# Designing a nanobody against a TerB family protein

The binder covered a mostly helical surface of a TerB family tellurite resistance protein from Olleya, where leucines, isoleucines and alanines lay among charged residues beside a short loop. All structures were modeled, so every effect on binding described here is a prediction.

Target: MSNSTNLQQQLYQNLGKLFYAIAMSDGVVENSEIEALKKAVHNLWNNSKDAVVMVDAFHWLNDDREYTSEQCFKSFTQFKKANQDLFSEEIKKKIKDTAIAIASSFAKTNKSELLLLAKLEIELNKD

Starting nanobody: QVQLVESGGGLVQPGGSLRLSCAASGFTISKTLMSWVRQAPGEGFEWVSSIDSDGGTDDGDSAKGRFTTSRDDAKNTLYLQMSNLQPEDTGVYYCATLYKDSSGIYQFSWGQGTQVTVSS

In silico complex, binder last:
């Protein structure tokens, strides 16, 4: 019999999907993006046991390669729509800061990442 | 100082057309990602479309086939041509920019919005 505390684990799994979508947007996940995510988990997410789930989900998706960037982003937005109460303003800021860190880890602008960053900013302002 | 000012909204009948403008200052729009975003009454924001520095456009589901995003680099102005407007298109329309600041960090800026009302 499952309890609702697993929603927090689902939150972090879906954040892993989101950050993978951003990093994979041009078809290649760079080491600098992986390191940016790990630093964000440590610095912004209090390196909690639940936040590590986000990194595990990211690595699993990157190893599996079954899902596209667009599929992962859509899966995240569907989860957010169904679970808006989990997305406090504090959580939204951490999500945005993490996504920015991943995208900013390159010197050169990735057009696909920029589009996803814009879509994410808009999505998180949807209430 | 980055500034975005939308205009061209108004009241239009279903099936009608409007052209929105977004005048940009403090940066060069041809070097950034520019987006149109809308908010229906009592709802969250919805991404409408974007145009990148190469002029490539990406449209949201609500925009495909009805709205065209373009820009005039000489006027530093973004446009949204809307056609076949329906009541569900009613809302405030914002332009937004995503740019990299002097520290290399992406920033997202919004205009104040222009009201579009589609009603008989």
């Amino acid at each position: 019999m499952s309890n609702s505390t697993n929603l927090q684990q689902q939150l972090y799994q879906n954040l892993g999907k989101l950050f993978y979508a951003i990093a994979m947007s041009d078809g290649v996940v760079e080491n600098s993006e992986i390191e940016a995510l790990k630093k964000a988990v440590h610095n912004l997410w209090n390196n909690s046991k639940d936040a590590v789930v986000m990194v595990d989900a990211f690595h699993w998706l990157n190893d599996d390669r079954e899902y596209t960037s667009e599929q992962c982003f859509k899966s995240f937005t569907q989860f957010k729509k169904a679970n808006q109460d989990l997305f406090s303003e504090e959580i939204k800021k951490k999500i945005k800061d993490t996504a920015i860190a991943i995208a900013s880890s390159f010197a050169k602008t990735n057009k696909s990442e920029l589009l996803l960053l814009a879509k994410l900013e808009i999505e998180l302002n949807k209430d | 100082q980055v500034q975005l000012v939308e205009s061209g909204g108004g009241l239009v009948q279903p099936g009608g057309s409007l052209r929105l403008s977004c005048a940009a200052s403090g940066f060069t729009i041809s070097k950034t990602l520019m987006s149109w975003v809308r908010q229906a009454p009592g709802e969250g924001f919805e991404w409408v479309s974007s145009i990148d520095s190469d002029g490539g456009t990406d449209d949201g589901d609500s925009a495909k086939g009805r709205f065209t995003t373009s820009r005039d680099d000489a006027k530093n102005t973004l446009y949204l041509q809307m056609s076949n407007l329906q009541p569900e298109d009613t809302g405030v329309y914002y332009c937004a920019t995503l740019y990299k600041d002097s520290s290399g960090i992406y920033q997202f800026s919004w205009g104040q919005g222009t009201q579009v009302t589609v009603s008989s």

Numbering is sequential along each chain and follows no antibody scheme. Each trial was compared with the best design up to that point, called the reference.

## Trial 1: D58S/F108L

For predicted binding, D58S/F108L was very harmful. In the reference, the binder's Asp58 (CDR2) lay against target Leu115, and its Phe108 (CDR3) against target Ala118 and Glu121. Smaller side chains may have covered these less well, but the variant had no reliable pose to inspect.

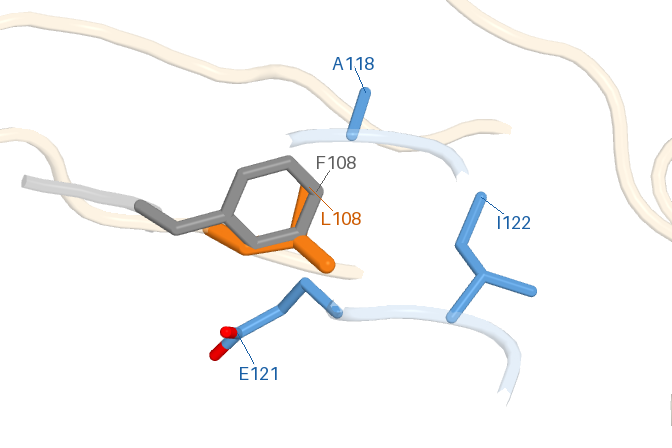
F108L near target Ala118, Glu121 and Ile122, with the old side chain gray, the new one orange and target residues blue. Each close-up shows one of several predicted models, with close polar atoms joined by dashes; a bond that most other predictions lack is treated as absent in the text.

## Trial 2: Y106L/F108W

Introducing Y106L/F108W brought a steep decline in predicted binding. The binder's Tyr106 (CDR3) had covered target Ala103, Ser104, Leu114 and Leu117. Removing its ring while enlarging that of Phe108 plausibly spoiled the fit, although the complex was again too uncertain to tell.

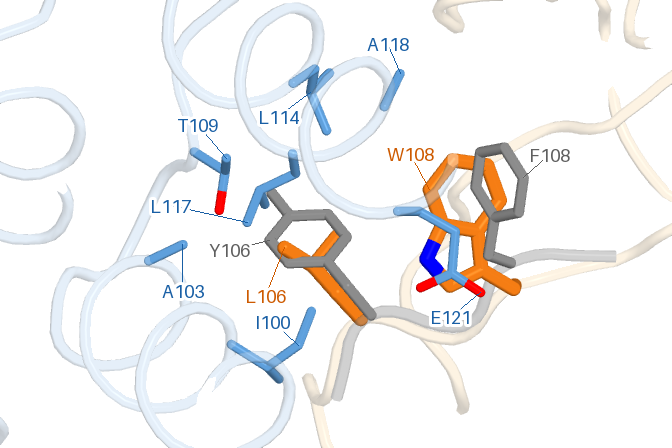
Y106L/F108W near target Ile100, Ala103, Leu114, Leu117 and Glu121.

## Trial 3: L33F/D58P/L98I/K100R

Taken together, L33F/D58P/L98I/K100R appeared to favor binding in the model, and this design became the reference. In CDR1, Phe33 extended leucine's contact with target Leu114 to Leu115 and Ala118, while Pro58 stayed against target Leu115 without aspartate's charge. In CDR3, Ile98 added target Ala118 to Leu114 and Leu117. Arg100 kept lysine's hydrogen bond to the backbone of target Phe106 and also touched Ala107. Fuller coverage of a nonpolar patch was a likely reason, though no single replacement could be credited.

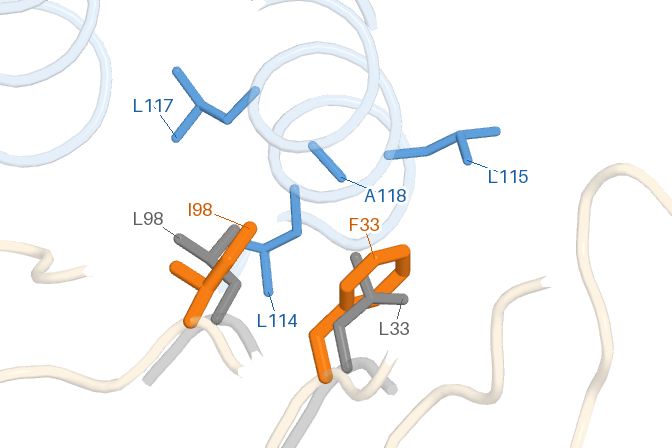
L33F and L98I beside target Leu114, Leu115, Leu117 and Ala118.

## Trial 4: S50D/D59A/G104N/Y106F

S50D/D59A/G104N/Y106F did great harm to predicted binding, and no dependable pose emerged. In CDR2, Ala59 could not form Asp59's salt bridge to target Lys119, and Asp50 put a charge where serine had grazed target Leu115. In CDR3, Asn104 added bulk where glycine had skimmed target Ser104, and position 106 lost its hydroxyl. Any of these might have contributed.

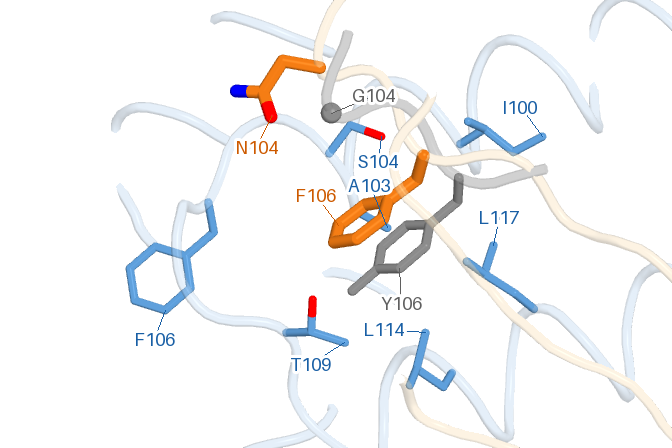
Y106F and G104N near target Ala103, Ser104, Leu114 and Leu117.

## Trial 5: S35K/G104R

With S35K/G104R came a decline in predicted binding. The binder's Ser35 (CDR1) had only brushed target Ala118, whereas Lys35 formed a salt bridge with Glu121 and touched Ile122. Arg104 stayed at the margin, and the binder's Asp54 lost its packing against target Lys111. The contacts did not clearly explain the decline, but burying a charge can cost more than a salt bridge repays.

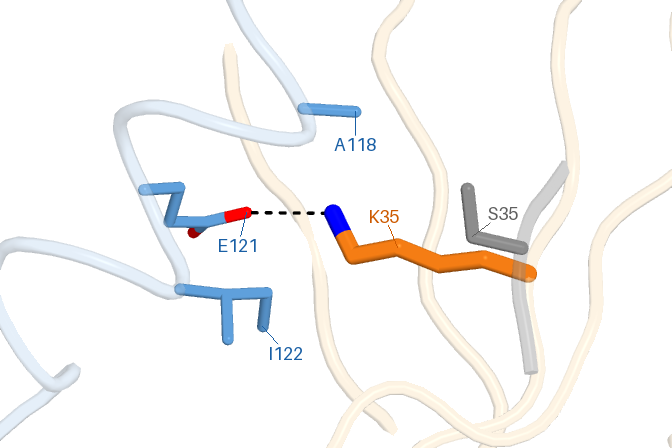
S35K beside target Ala118, Glu121 and Ile122.

## Trial 6: T32V/S35Y

As a pair, T32V/S35Y appeared to favor modeled binding strongly, and both replacements entered the reference. Tyr35 filled space serine had left, resting against target Ala118 and Ile122 and hydrogen bonding to Glu121. An uncharged ring with a polar tip suits such mixed surroundings. Neither threonine nor valine at CDR1 position 32 touched the target consistently, so tyrosine was the likelier contributor, although it was not tested alone.

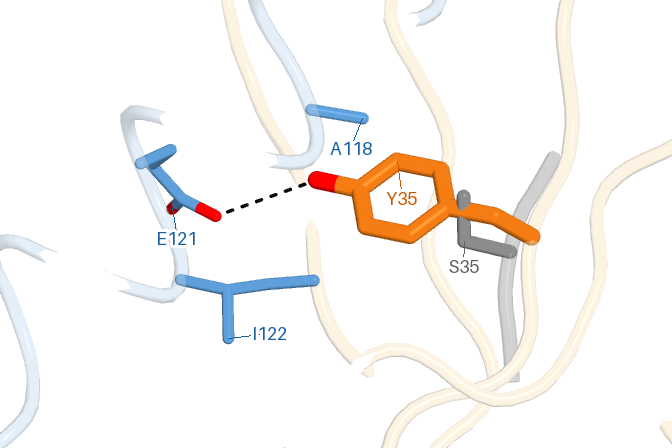
S35Y beside target Ala118, Glu121 and Ile122.

## Trial 7: F33L/Y35S

For predicted binding, F33L/Y35S was severely harmful. These replacements restored two starting residues. Leu33 kept target Leu114 but lost Leu115, while Ser35 gave up Ile122 and Glu121 and scarcely reached Ala118. The binder's Trp47 and Asp59 also left target Leu115, suggesting that the CDR1 rings jointly helped seat the helix.

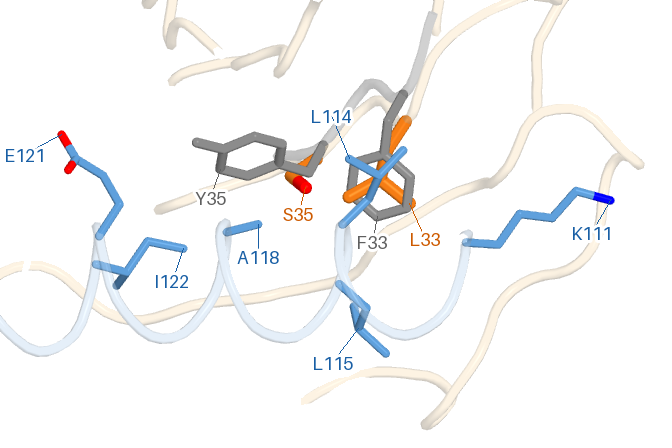
F33L/Y35S near target Leu114, Leu115, Ala118, Glu121 and Ile122.

## Trial 8: Y35M/S53T/D59G/F108Y

Introducing Y35M/S53T/D59G/F108Y produced a large drop in computed binding. Met35 retained only target Ala118, Gly59 lost the salt bridge to target Lys119, and Thr53 (CDR2) lost serine's faint contact with target Lys111. Tyr108 preserved the reference's contacts with target Lys96, Ile100, Leu117 and Glu121 and added a hydrogen bond to the Leu117 backbone. The losses apparently outweighed that gain.

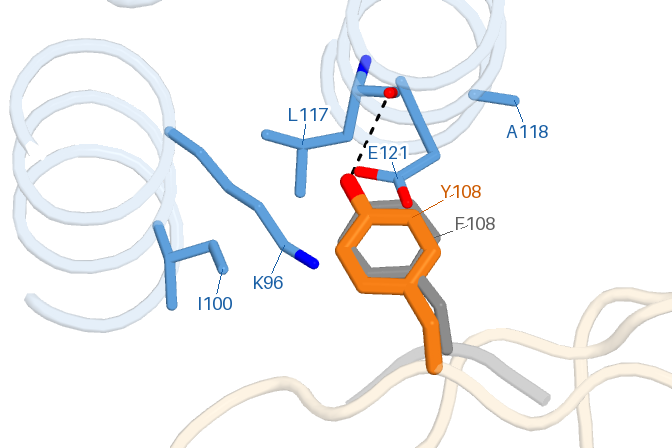
F108Y among target Lys96, Ile100, Leu117, Ala118 and Glu121.

## Trial 9: I98L/I105L/Y106L/F108R

Taken together, I98L/I105L/Y106L/F108R appeared strongly unfavorable to modeled binding. Arg108 formed a salt bridge with target Glu121 but abandoned Lys96, Ile100 and Leu117. Leu98 and Leu106 also lost target Leu117, while CDR3 position 105 remained peripheral. Uncovering that leucine probably cost more than the charge pair supplied.

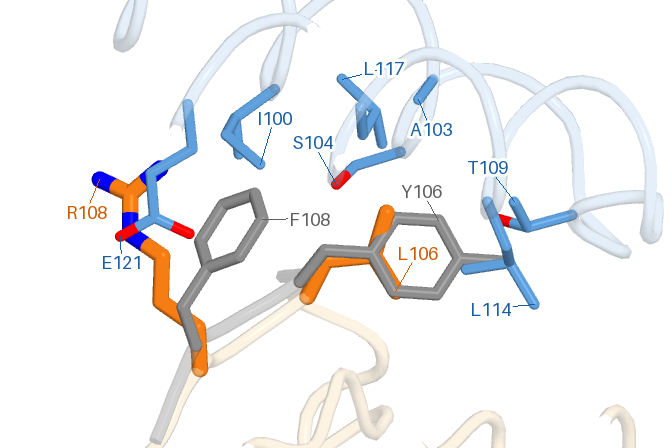
Y106L and F108R near target Ile100, Ala103, Leu114, Leu117 and Glu121.

## Trial 10: D59M/I105S

D59M/I105S was harmful to predicted binding. The binder's Asp59 had touched target Leu115 and paired with Lys119, but Met59 made no lasting contact, and neighboring Pro58 also left Leu115. Ser105, like isoleucine, only grazed target Ile100 and Ser104, making position 59 the more plausible cause.

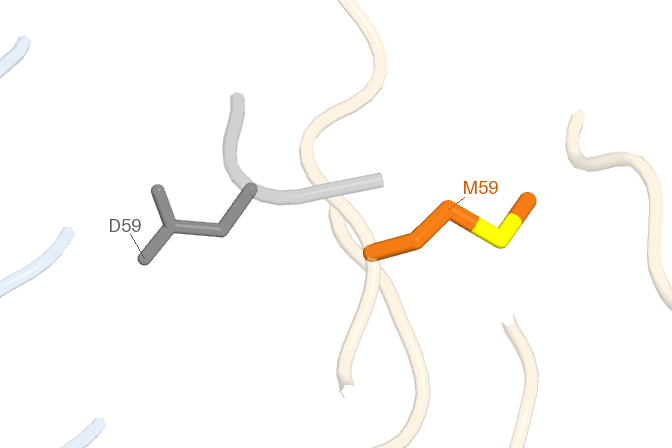
D59M, with the old binder laid onto the new pose and no target residue close enough to draw.

## Trial 11: D52V/R100W/I105G/Y106G

Introducing D52V/R100W/I105G/Y106G caused a sharp fall in predicted binding and left no trustworthy pose. Val52 (CDR2) removed an acid beside target Lys111, and Trp100 replaced an arginine that hydrogen bonded to the backbone of target Ser104 and Phe106. The glycines stripped away side chains, including Tyr106's broad contact surface, and may have loosened CDR3.

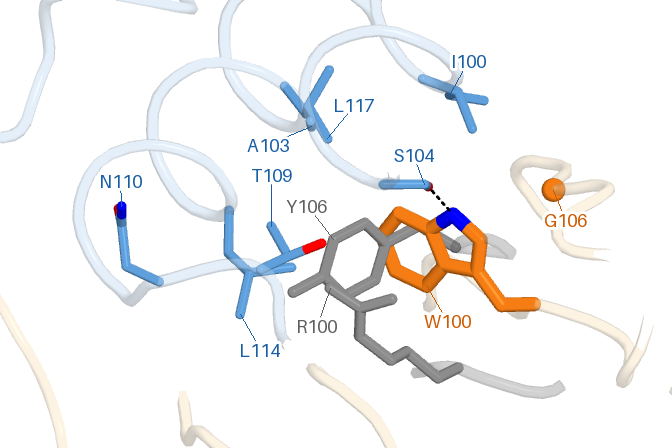
R100W and Y106G near target Ala103, Ser104, Thr109, Leu114 and Leu117.

## Trial 12: S50G/Y106L

In combination, S50G/Y106L appeared to disfavor modeled binding. Leu106 kept its backbone hydrogen bond to target Ser104 and gained Thr109, but lost Leu117. Gly50 gave up serine's slight touch on target Leu115, and the binder's Tyr35 slipped off target Ile122. Leucine seemed an incomplete substitute for tyrosine's longer reach, though Gly50 may have shared the blame.

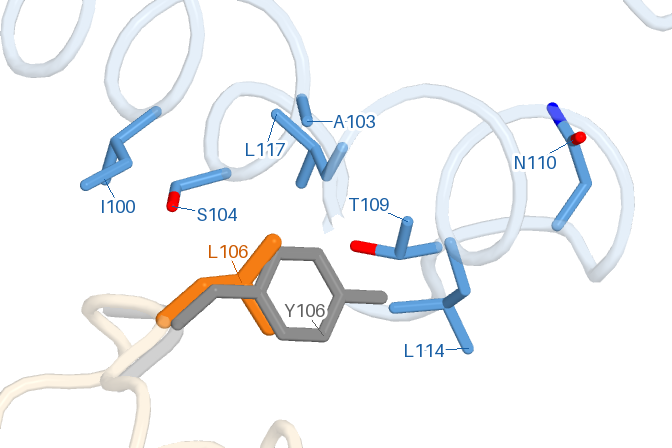
Y106L near target Ala103, Ser104, Thr109, Leu114 and Leu117.

## Trial 13: S53R/Y106W

For computed binding, S53R/Y106W was highly detrimental. Trp106 kept tyrosine's contacts and added a hydrogen bond to the backbone of target Ala103, and both new residues reached target Thr109. Elsewhere, Tyr35 lost its hydrogen bond to target Glu121, Pro58 left target Leu115, and Arg100 left target Ala107. The added bulk may have shifted the binder, trading established contacts for local gains.

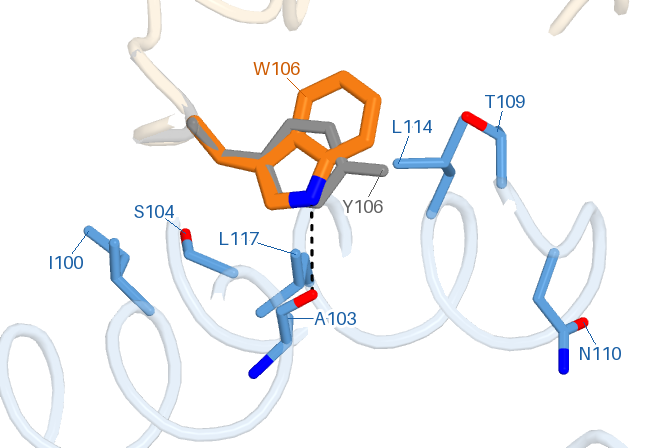
Y106W near target Ala103, Ser104, Thr109, Leu114 and Leu117.

## Trial 14: I98L/F108L

With I98L/F108L came a large decline in predicted binding. Leu98 touched the same residues as isoleucine, but Leu108 kept only target Glu121, losing Lys96, Ile100 and Leu117. The binder's Tyr106 also left Leu117, and Tyr35 lost its hydrogen bond. This suggested that leucine was too small to span the surface covered by Phe108.

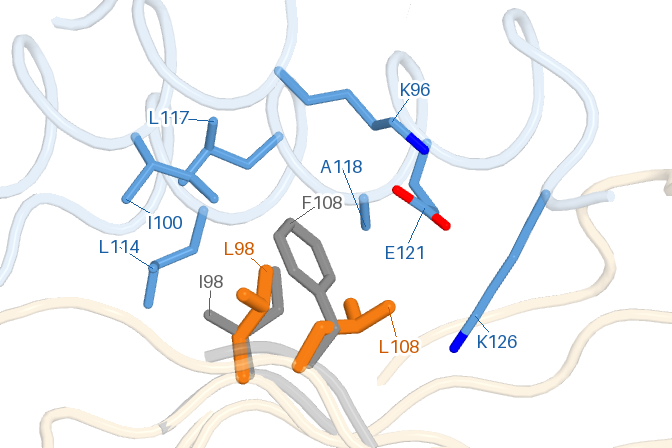
I98L/F108L near target Lys96, Ile100, Leu114, Leu117, Ala118 and Glu121.

## Trial 15: F33L/D59E/I98F/Y106F

Taken together, F33L/D59E/I98F/Y106F appeared to disfavor modeled binding strongly. Leu33 and Glu59 preserved their predecessors' contacts, including the salt bridge to target Lys119. However, Phe98 lost target Leu114, Phe106 on the binder lost target Leu117, and both Tyr35 and framework Trp110 lost hydrogen bonds to target Glu121. Even chemically similar replacements could apparently disturb the fit when combined.

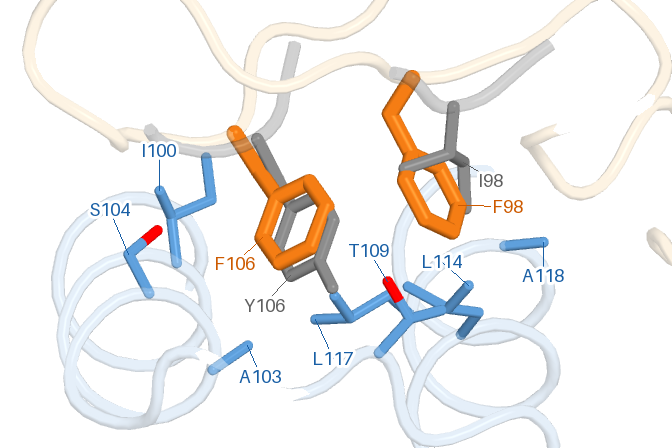
Y106F and I98F near target Ala103, Ser104, Leu114, Leu117 and Ala118.

## The final design

The best design came from trial 6 and carried T32V/L33F/S35Y/D58P/L98I/K100R. It was predicted to bind far better than the starting nanobody, with a confidently modeled interface.

Final nanobody: QVQLVESGGGLVQPGGSLRLSCAASGFTISKVFMYWVRQAPGEGFEWVSSIDSDGGTPDGDSAKGRFTTSRDDAKNTLYLQMSNLQPEDTGVYYCATIYRDSSGIYQFSWGQGTQVTVSS

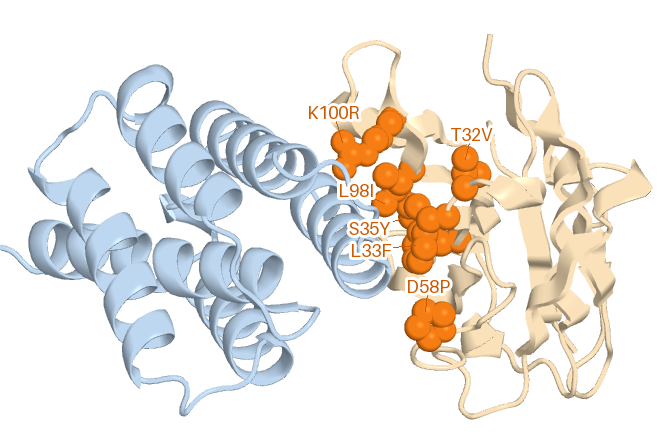
The final complex, with the target pale blue, the binder pale orange and side chains that differ from the start as orange spheres.

## What this target wants from a binder

The predictions favored close nonpolar coverage of target Leu114, Leu115, Leu117, Ala118 and Ile122. On the binder, that meant aromatic rings at Phe33, Tyr35, Tyr106 and Phe108, with branched Ile98 and compact Pro58 alongside. Framework Val37, Phe45 and Trp47 extended the coverage and were never varied.

The favored polar groups had specific partners: the binder's Tyr35 and Trp110 hydrogen bonded to target Glu121, acidic Asp54 and Asp59 paired with target Lys111 and Lys119, and Arg100 bonded to the target backbone at Ser104 and Phe106.

Since replacements always came in groups, advice on single positions remains inference. The predictions argued against shrinking the aromatic residues, trading Tyr106 or Phe108 for other rings, removing the acid at 59, or placing a positive charge at 35 or 108. New salt bridges and hydrogen bonds were not enough when established contacts were lost.